Mutating a nanobody against an Enterococcus phage protein

The target was an HK97 gp10 family phage protein from Enterococcus, possibly a single domain of it. The binding site joined its extended N-terminal segment to neighbouring helices, including the one at the C-terminus.

Target sequence: MKVSLGYKGVDELLKHLEEAVTLRDVQMVVKTNGAELTKRMQEKARFNGHWEGDVFVHPTGFTRRSIRMWLLEGGFVAQVGPQSDYSPYLEYGTRFMSAQPFVGPAFNVQKAIFMKDMQRLFK

Starting nanobody (VHH): QVQLQESGGGLVQAGGSLRLSCAVSGSISSNALMGWYRQAPGKQREFVASIVNPSLILYRDSVKGRFTISRDNAKNTVYLQMNSLKPEDTAVYYCNANDIVAAIDAGFYYYWGQGTQVTVSS

This is the structural model for those sequences.
Amino acid sequence: MKVSLGYKGVDELLKHLEEAVTLRDVQMVVKTNGAELTKRMQEKARFNGHWEGDVFVHPTGFTRRSIRMWLLEGGFVAQVGPQSDYSPYLEYGTRFMSAQPFVGPAFNVQKAIFMKDMQRLFK
Amino acid sequence: QVQLQESGGGLVQAGGSLRLSCAVSGSISSNALMGWYRQAPGKQREFVASIVNPSLILYRDSVKGRFTISRDNAKNTVYLQMNSLKPEDTAVYYCNANDIVAAIDAGFYYYWGQGTQVTVSS
């Protein structure tokens, strides 16, 4: 599961746009929002243990610690997400485990902030 | 989803003008970067012009002063007014849209039209 914020393909225009201060501001908004999302997602990644058959699986903090941010496309894209294969089961639950969402709730808050920040840049 | 349809291409004599239109079907934000690219036979596709709004407009140097990009959000259409056309402007012109992405496990909102032929004769 990965959240993506930004624009693909804009870094190719930088050679023609070195005077375009607004594009560097876009890179800053993307980076800042990605960092905020990373922190928010980590704070929400507080899980309880659960049962898998007759085995109790304790929370290890591995999913929380696996949350990473990447800046891609010359800094015009931030991707944020856990690197654990177990993350979708935590987010959506299973037949035997209640959902403990952390990606969706963090994203919903940050999406509103990101879109407002971008609107402010282009007004 | 989002589809881009170019129109307005054709054959014109050097020094003439054409206006290209790119109609956007579907939902695209006012923050999308809309642009025009062109590709002549046997050449790589090259950037022509891009717009978000009147305060962010970008041109390839070789078309600056001759071409004007504009965007009408009410009509969901992007225009390229091409004046003082030269034979080297002959190409297929493609509309491109690069909408802002804020999504979980989604691809990017990066769309291309089918292209419209512009031919400038001597």

All structures and binding outcomes here came from prediction, and none was measured. Residues are numbered sequentially along each chain, without an antibody numbering scheme. In the starting model, the nanobody's CDR3 loop paired its backbone with target Lys2, Ser4 and Gly6, while CDR1 and CDR2 met a largely nonpolar surface around target Tyr7 and Phe122. Each mutant was made from, and compared with, the current lead, initially the starting nanobody.

The first mutant, p.Leu58Tyr, changed a CDR2 leucine that rested against target Leu17. The modelled interaction was essentially unchanged, and the mutation was not kept. The tyrosine reached target Leu13 and Ala20 as well, but binder Asn98 lost its hydrogen bond to the target backbone, so gains and losses may have cancelled.

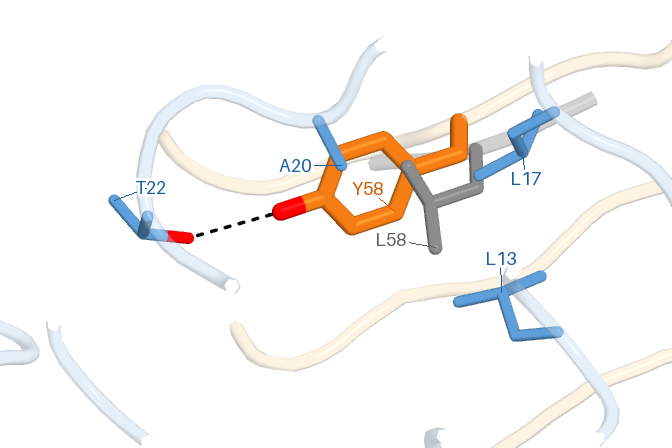
The p.Leu58Tyr site, with the old side chain in gray, the new one in orange, and target Leu13, Leu17, Ala20 and Thr22 in blue. The close-ups each come from a single predicted structure, whose polar contacts are dashed; a bond that most other predictions lack is treated as absent in the text.

In p.Asp105Phe, the CDR3 residue replaced had hydrogen-bonded to the backbone of target Lys2 through both its main chain and its side chain. The mutation was predicted to destabilize the complex severely, and no reliable binding arrangement emerged. Phenylalanine cannot make the side-chain bond, which may have secured the end of the paired segment.

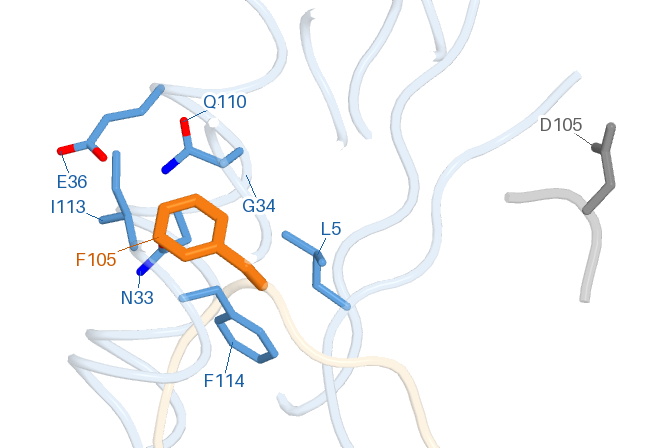
The p.Asp105Phe mutant overlaid on the earlier pose, near target Leu5, Gln110, Ile113 and Phe114.

The mutation p.Asn98Trp replaced the CDR3 asparagine bonded to the backbone of target Lys8. This mutant came out far behind in the prediction and could not be placed with confidence. A bulky indole probably had too little room so near the target's main chain.

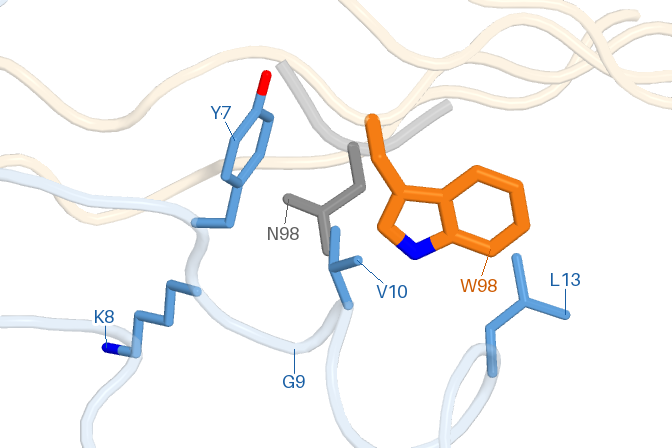
The p.Asn98Trp site beside target Tyr7, Lys8, Gly9 and Val10.

Next came p.Leu58Tyr + p.Val101Ile + p.Phe108Met. Binder Leu58 had touched target Leu17. In CDR3, Val101 had leaned on target Ser4 and paired its backbone with Gly6, and Phe108 had lain against target Lys8. The modelled interaction got stronger, and this mutant became the current lead. Tyr58 covered target Leu13, Leu17 and Leu23, Ile101 kept the pairing and added packing against target Gly6, and Met108 made no lasting contact. Binder Asn98 again lost its hydrogen bond, suggesting that this bond was dispensable. Better nonpolar packing may explain the gain, but it could not be assigned to one mutation.

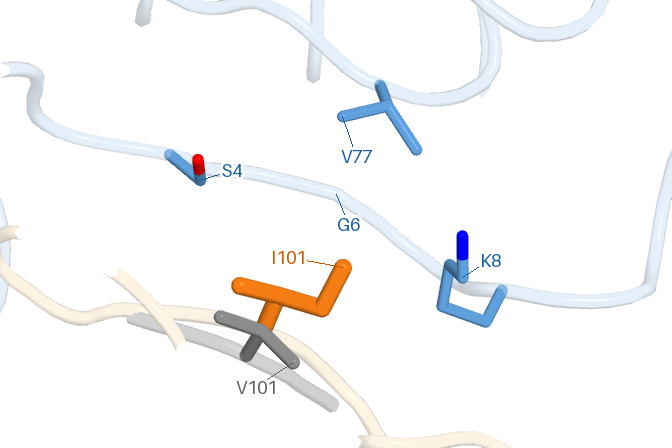
The p.Val101Ile site with target Ser4, Gly6, Lys8 and Val77.

The mutant p.Ala102Phe + p.Asp105Glu + p.Tyr110Trp altered CDR3 where Ala102 met target Lys111 and Phe114, Asp105 bonded to target Lys2, and Tyr110 grazed target Lys8. It fell far behind in the prediction, with no dependable model of the complex. Every replacement was larger, so crowding was plausible, although its source was unresolved.

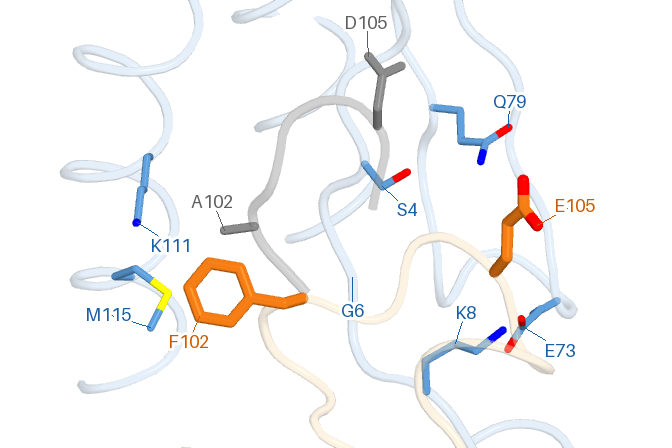
The p.Ala102Phe and p.Asp105Glu mutations overlaid on the earlier pose, with target Ser4, Lys8, Lys111 and Met115.

With p.Ile100Trp, the change fell on a CDR3 side chain nestled among target Tyr7, Phe114, Met115 and Met118. The modelled interaction got much weaker, and the nanobody's position became uncertain. Tryptophan suits such hydrophobic neighbours chemically, but was probably too large for the space between them.

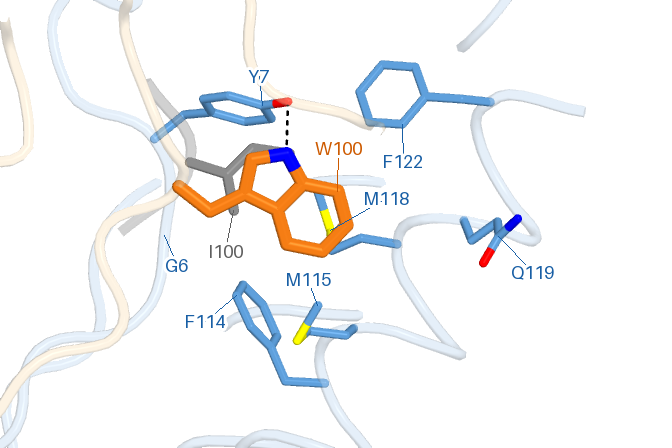
The p.Ile100Trp site with target Tyr7, Phe114, Met115 and Met118.

The combination p.Asn31Ala + p.Asn53Asp + p.Asp105Phe changed a polar residue in each CDR. Binder Asn31 had touched target Phe122 and made a main-chain hydrogen bond to Tyr7, while Asn53 and Asp105 had bonded to the backbone of target Phe122 and Lys2, respectively. A large destabilization was predicted, without a trustworthy structure. Since p.Asp105Phe had been damaging alone, the result said little about the other mutations.

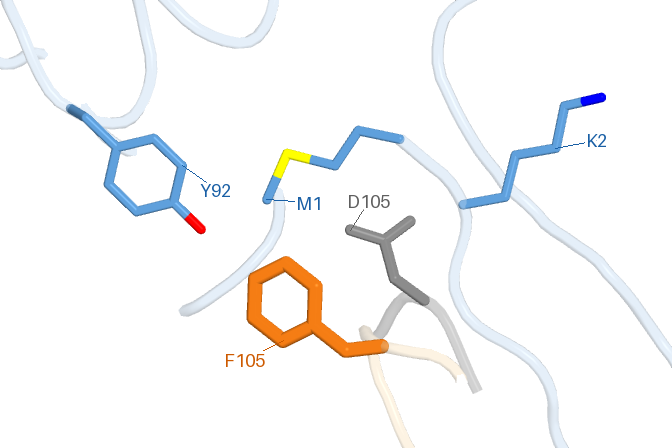
The p.Asp105Phe site with target Met1, Lys2 and Tyr92.

In p.Leu33Phe + p.Ala103Ile + p.Ile104Val, the original CDR1 leucine had contacted target Tyr7, Val10 and Leu13. In CDR3, Ala103 had paired its backbone with target Ser4, and Ile104 had rested on target Phe107. The mutant came out far behind, and the prediction settled on no convincing arrangement. Added bulk in the paired segment or reduced cover of target Phe107 could have contributed, but this mutant could not separate the causes.

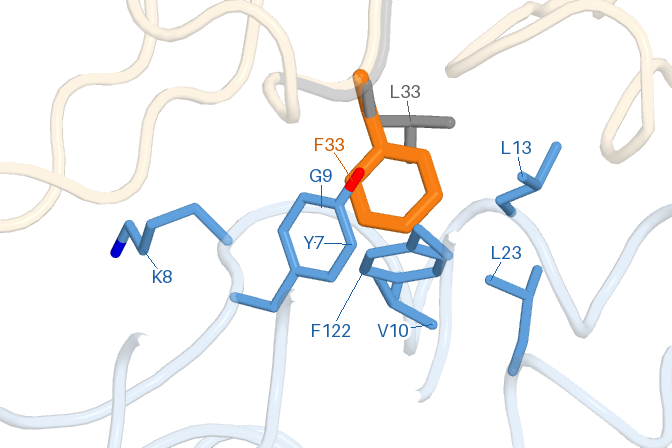
The p.Leu33Phe mutation overlaid on the earlier pose, with target Tyr7, Val10, Leu13, Leu23 and Phe122.

The mutation p.Leu33Phe was then made alone, replacing the leucine that touched target Tyr7, Val10 and Leu13 and bonded to Tyr7 through its main chain. It was predicted to stabilize the complex and was carried forward. The ring kept that packing and extended to target Leu23 and Phe122, although the hydrogen bond was no longer seen. It apparently filled a hydrophobic hollow that leucine had only partly occupied. The preceding loss therefore pointed to one or both of the accompanying CDR3 mutations.

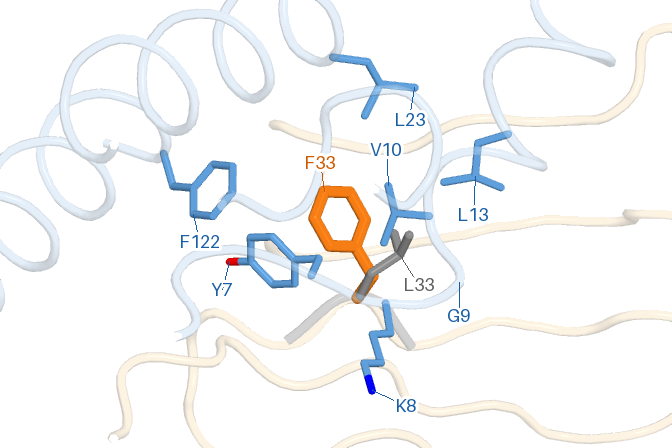
The p.Leu33Phe site among target Tyr7, Val10, Leu13, Leu23 and Phe122.

In CDR2, p.Leu56Tyr replaced a leucine lying against target Thr22 and Phe122. The mutant came out ahead in the prediction and became the current lead. Tyrosine preserved those contacts and hydrogen-bonded to the backbone of target Leu121, while nearby binder Tyr58 gained a hydrogen bond to target Thr22. A ring tipped with a hydroxyl probably suited this spot because it offered both nonpolar surface and an available backbone partner.

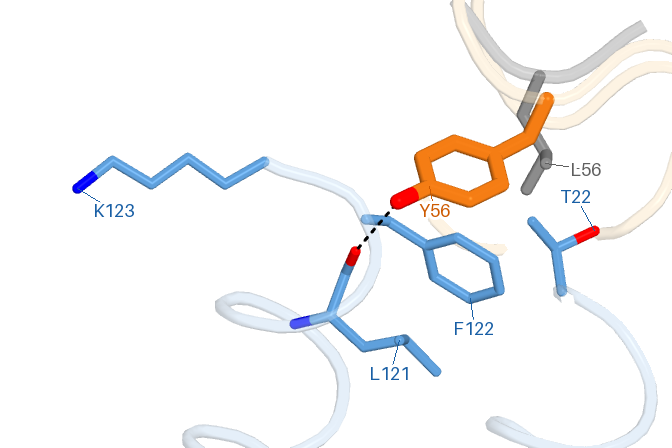
The p.Leu56Tyr site with target Thr22, Leu121, Phe122 and Lys123.

The mutant p.Ile100Asn put an amide in place of the isoleucine surrounded by target Tyr7, Phe114, Met115 and Met118. It was predicted to destabilize the complex greatly, leaving the binding mode undefined. Burying a polar group there would likely cost its hydrogen bonds to water and return little packing. Together with the tryptophan result, this suggested that both size and hydrophobicity mattered.

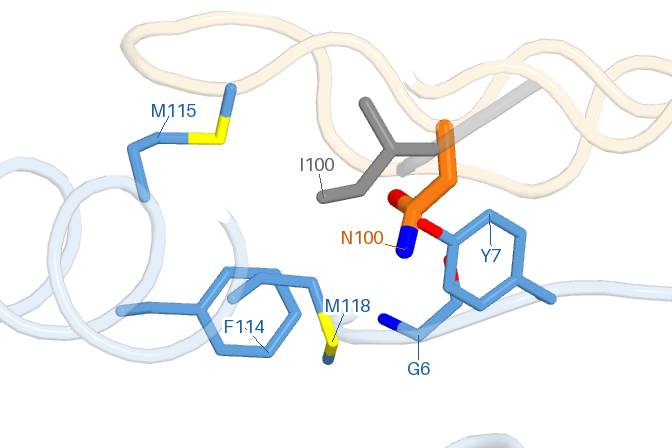
The p.Ile100Asn mutant overlaid on the earlier pose, with target Tyr7, Phe114, Met115 and Met118.

The mutation p.Asn31Asp changed the CDR1 residue that touched target Phe122 and bonded through its backbone to target Tyr7. The modelled interaction weakened sharply, and no credible complex was obtained. Aspartate has nearly the same shape and could retain a main-chain bond, so the likelier problem was a negative charge beside nonpolar target residues.

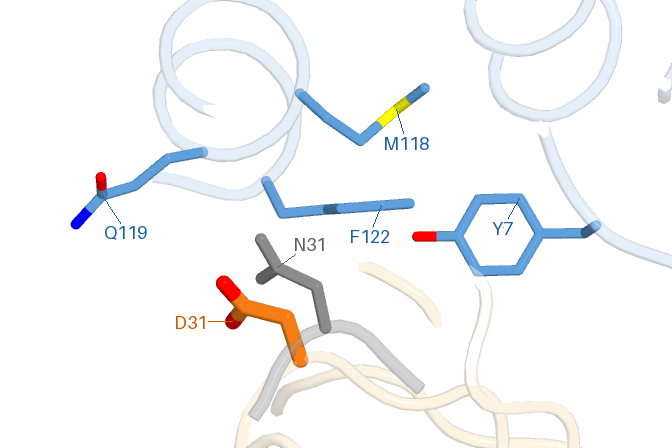
The p.Asn31Asp mutant overlaid on the earlier pose, with target Tyr7, Met118, Gln119 and Phe122.

In p.Ala102Tyr, the residue replaced had tucked its methyl group against target Lys111 and Phe114. The prediction put this mutant far behind and left its placement in doubt. Alanine evidently sat close to the target helix, where an aromatic ring may have had nowhere to go.

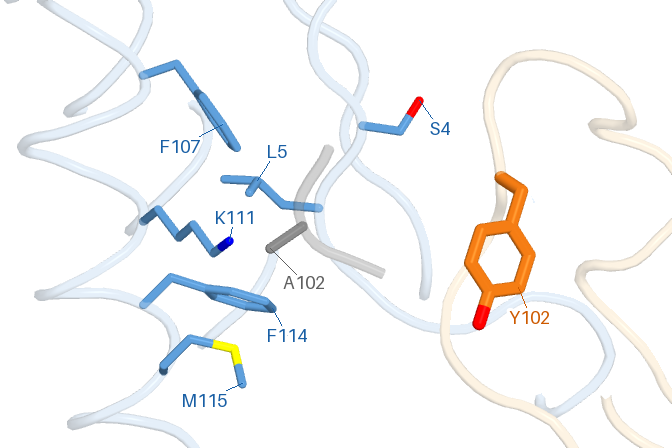
The p.Ala102Tyr mutant overlaid on the earlier pose, with target Leu5, Phe107, Lys111 and Phe114.

The mutant p.Phe33Gly + p.Ala102Pro + p.Ile104Thr changed the ring contacting target Tyr7, Val10, Leu23 and Phe122, the alanine beside target Lys111 and Phe114, and the isoleucine on target Phe107. Its modelled interaction was much weaker, with no well-supported structure. Glycine would empty the hollow, proline could distort the paired backbone, and threonine would make a nonpolar contact more polar. Any of these might have contributed.

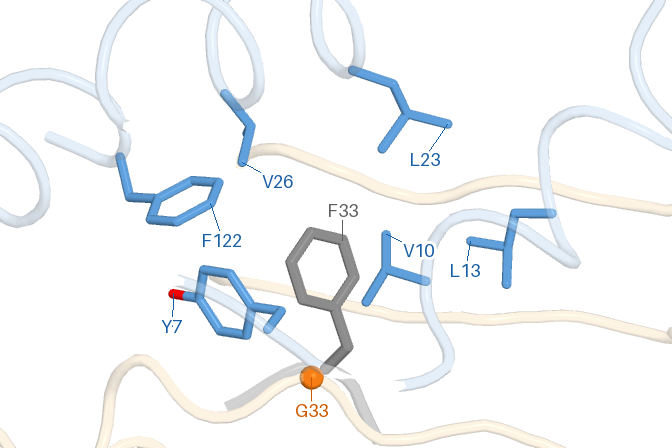
The p.Phe33Gly mutation overlaid on the earlier pose, with target Tyr7, Val10, Leu23 and Phe122.

The mutation p.Ala102Gly removed just the methyl group facing target Lys111 and Phe114. Severe destabilization was predicted, and the nanobody could not be positioned reliably. Glycine would give up packing and loosen the loop. With tyrosine also disfavoured, the position seemed to require a small side chain that fitted closely.

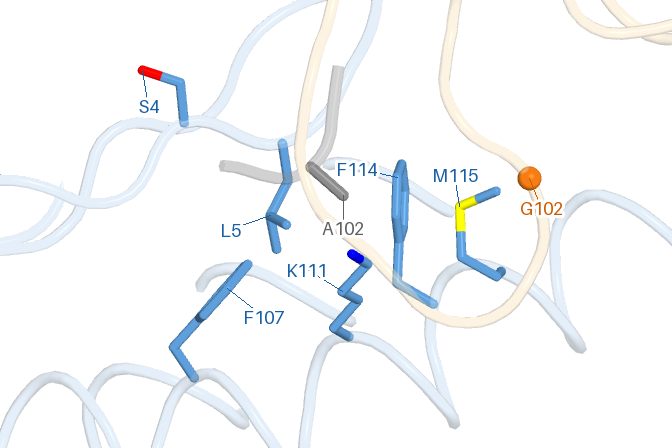
The p.Ala102Gly mutant overlaid on the earlier pose, with target Leu5, Phe107, Lys111 and Phe114.

With p.Phe33Trp, a larger ring replaced the one among target Tyr7, Val10, Leu23 and Phe122. The mutant came out behind in the prediction. Tryptophan retained these neighbours and also touched target Leu13, while binder framework residue Tyr37 lost contact with target Glu12. The contacts did not clearly explain the decline, though the indole may have overfilled the hollow.

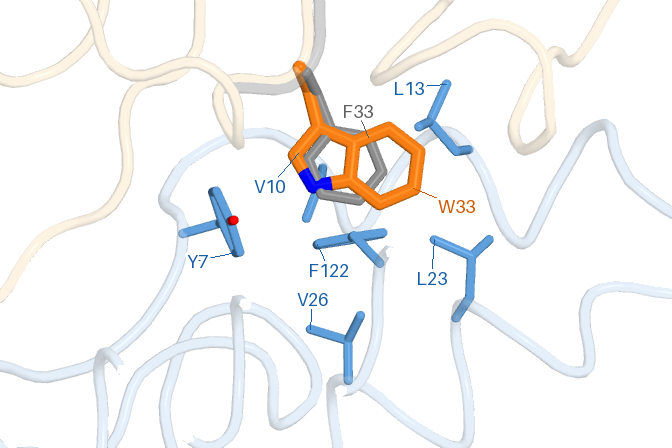
The p.Phe33Trp site among target Tyr7, Val10, Leu13, Leu23 and Phe122.

The mutant p.Phe33Leu + p.Tyr58Leu + p.Ile100Val shrank side chains across the interface. Binder Phe33 had contacted target Tyr7, Val10, Leu23 and Phe122, and Tyr58 had covered target Leu13, Leu17 and Leu23 while bonding to Thr22. Binder Ile100 had sat among target Tyr7, Phe114, Met115 and Met118. The modelled interaction got far weaker. On the target, Leu33 now reached only Val10 and Leu13, Leu58 reached only Leu17, and Val100 no longer met Met118. Framework contacts with target Glu12 and Leu13 were also lost. The decline probably reflected reduced packing, though each mutation's share was unknown.

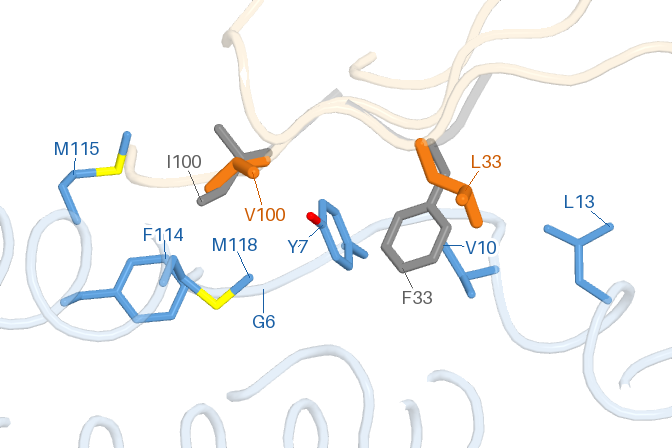
The p.Ile100Val and p.Phe33Leu mutations with target Tyr7, Val10, Leu13, Phe114, Met115 and Met118.

The best design overall was thus p.Leu33Phe + p.Leu56Tyr + p.Leu58Tyr + p.Val101Ile + p.Phe108Met. It came out far ahead of the starting nanobody in the prediction, with a confidently modelled interface.

Final nanobody: QVQLQESGGGLVQAGGSLRLSCAVSGSISSNAFMGWYRQAPGKQREFVASIVNPSYIYYRDSVKGRFTISRDNAKNTVYLQMNSLKPEDTAVYYCNANDIIAAIDAGMYYYWGQGTQVTVSS

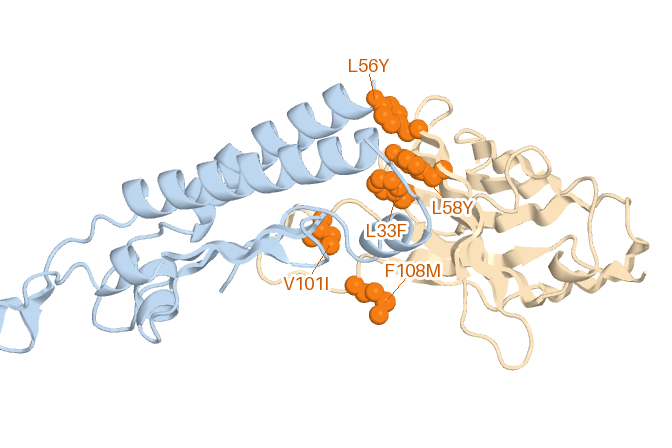
The whole final complex, with the target in pale blue, the binder in pale orange, and side chains that differ from the start as orange spheres.

Against this target, the predictions favoured a CDR3 backbone paired with target Lys2, Ser4 and Gly6 and supported by closely fitted side chains. These were binder Ile100 in the pocket around target Phe114 and Met118, Ala102 against the helix at target Lys111, and Asp105 bonded to the backbone of target Lys2. Outside CDR3, they favoured phenylalanine at binder position 33, spanning target Tyr7, Leu23 and Phe122, and tyrosine at 56, combining packing with a bond to target Leu121. Binder Tyr58 and Ile101 belonged to a favourable combination, but neither was shown to help alone. The changes the predictions argued against were large aromatic rings at binder positions 98, 100, 102 and 105, a polar residue at 100, glycine at 102, a negative charge at 31, and a ring larger than phenylalanine at 33.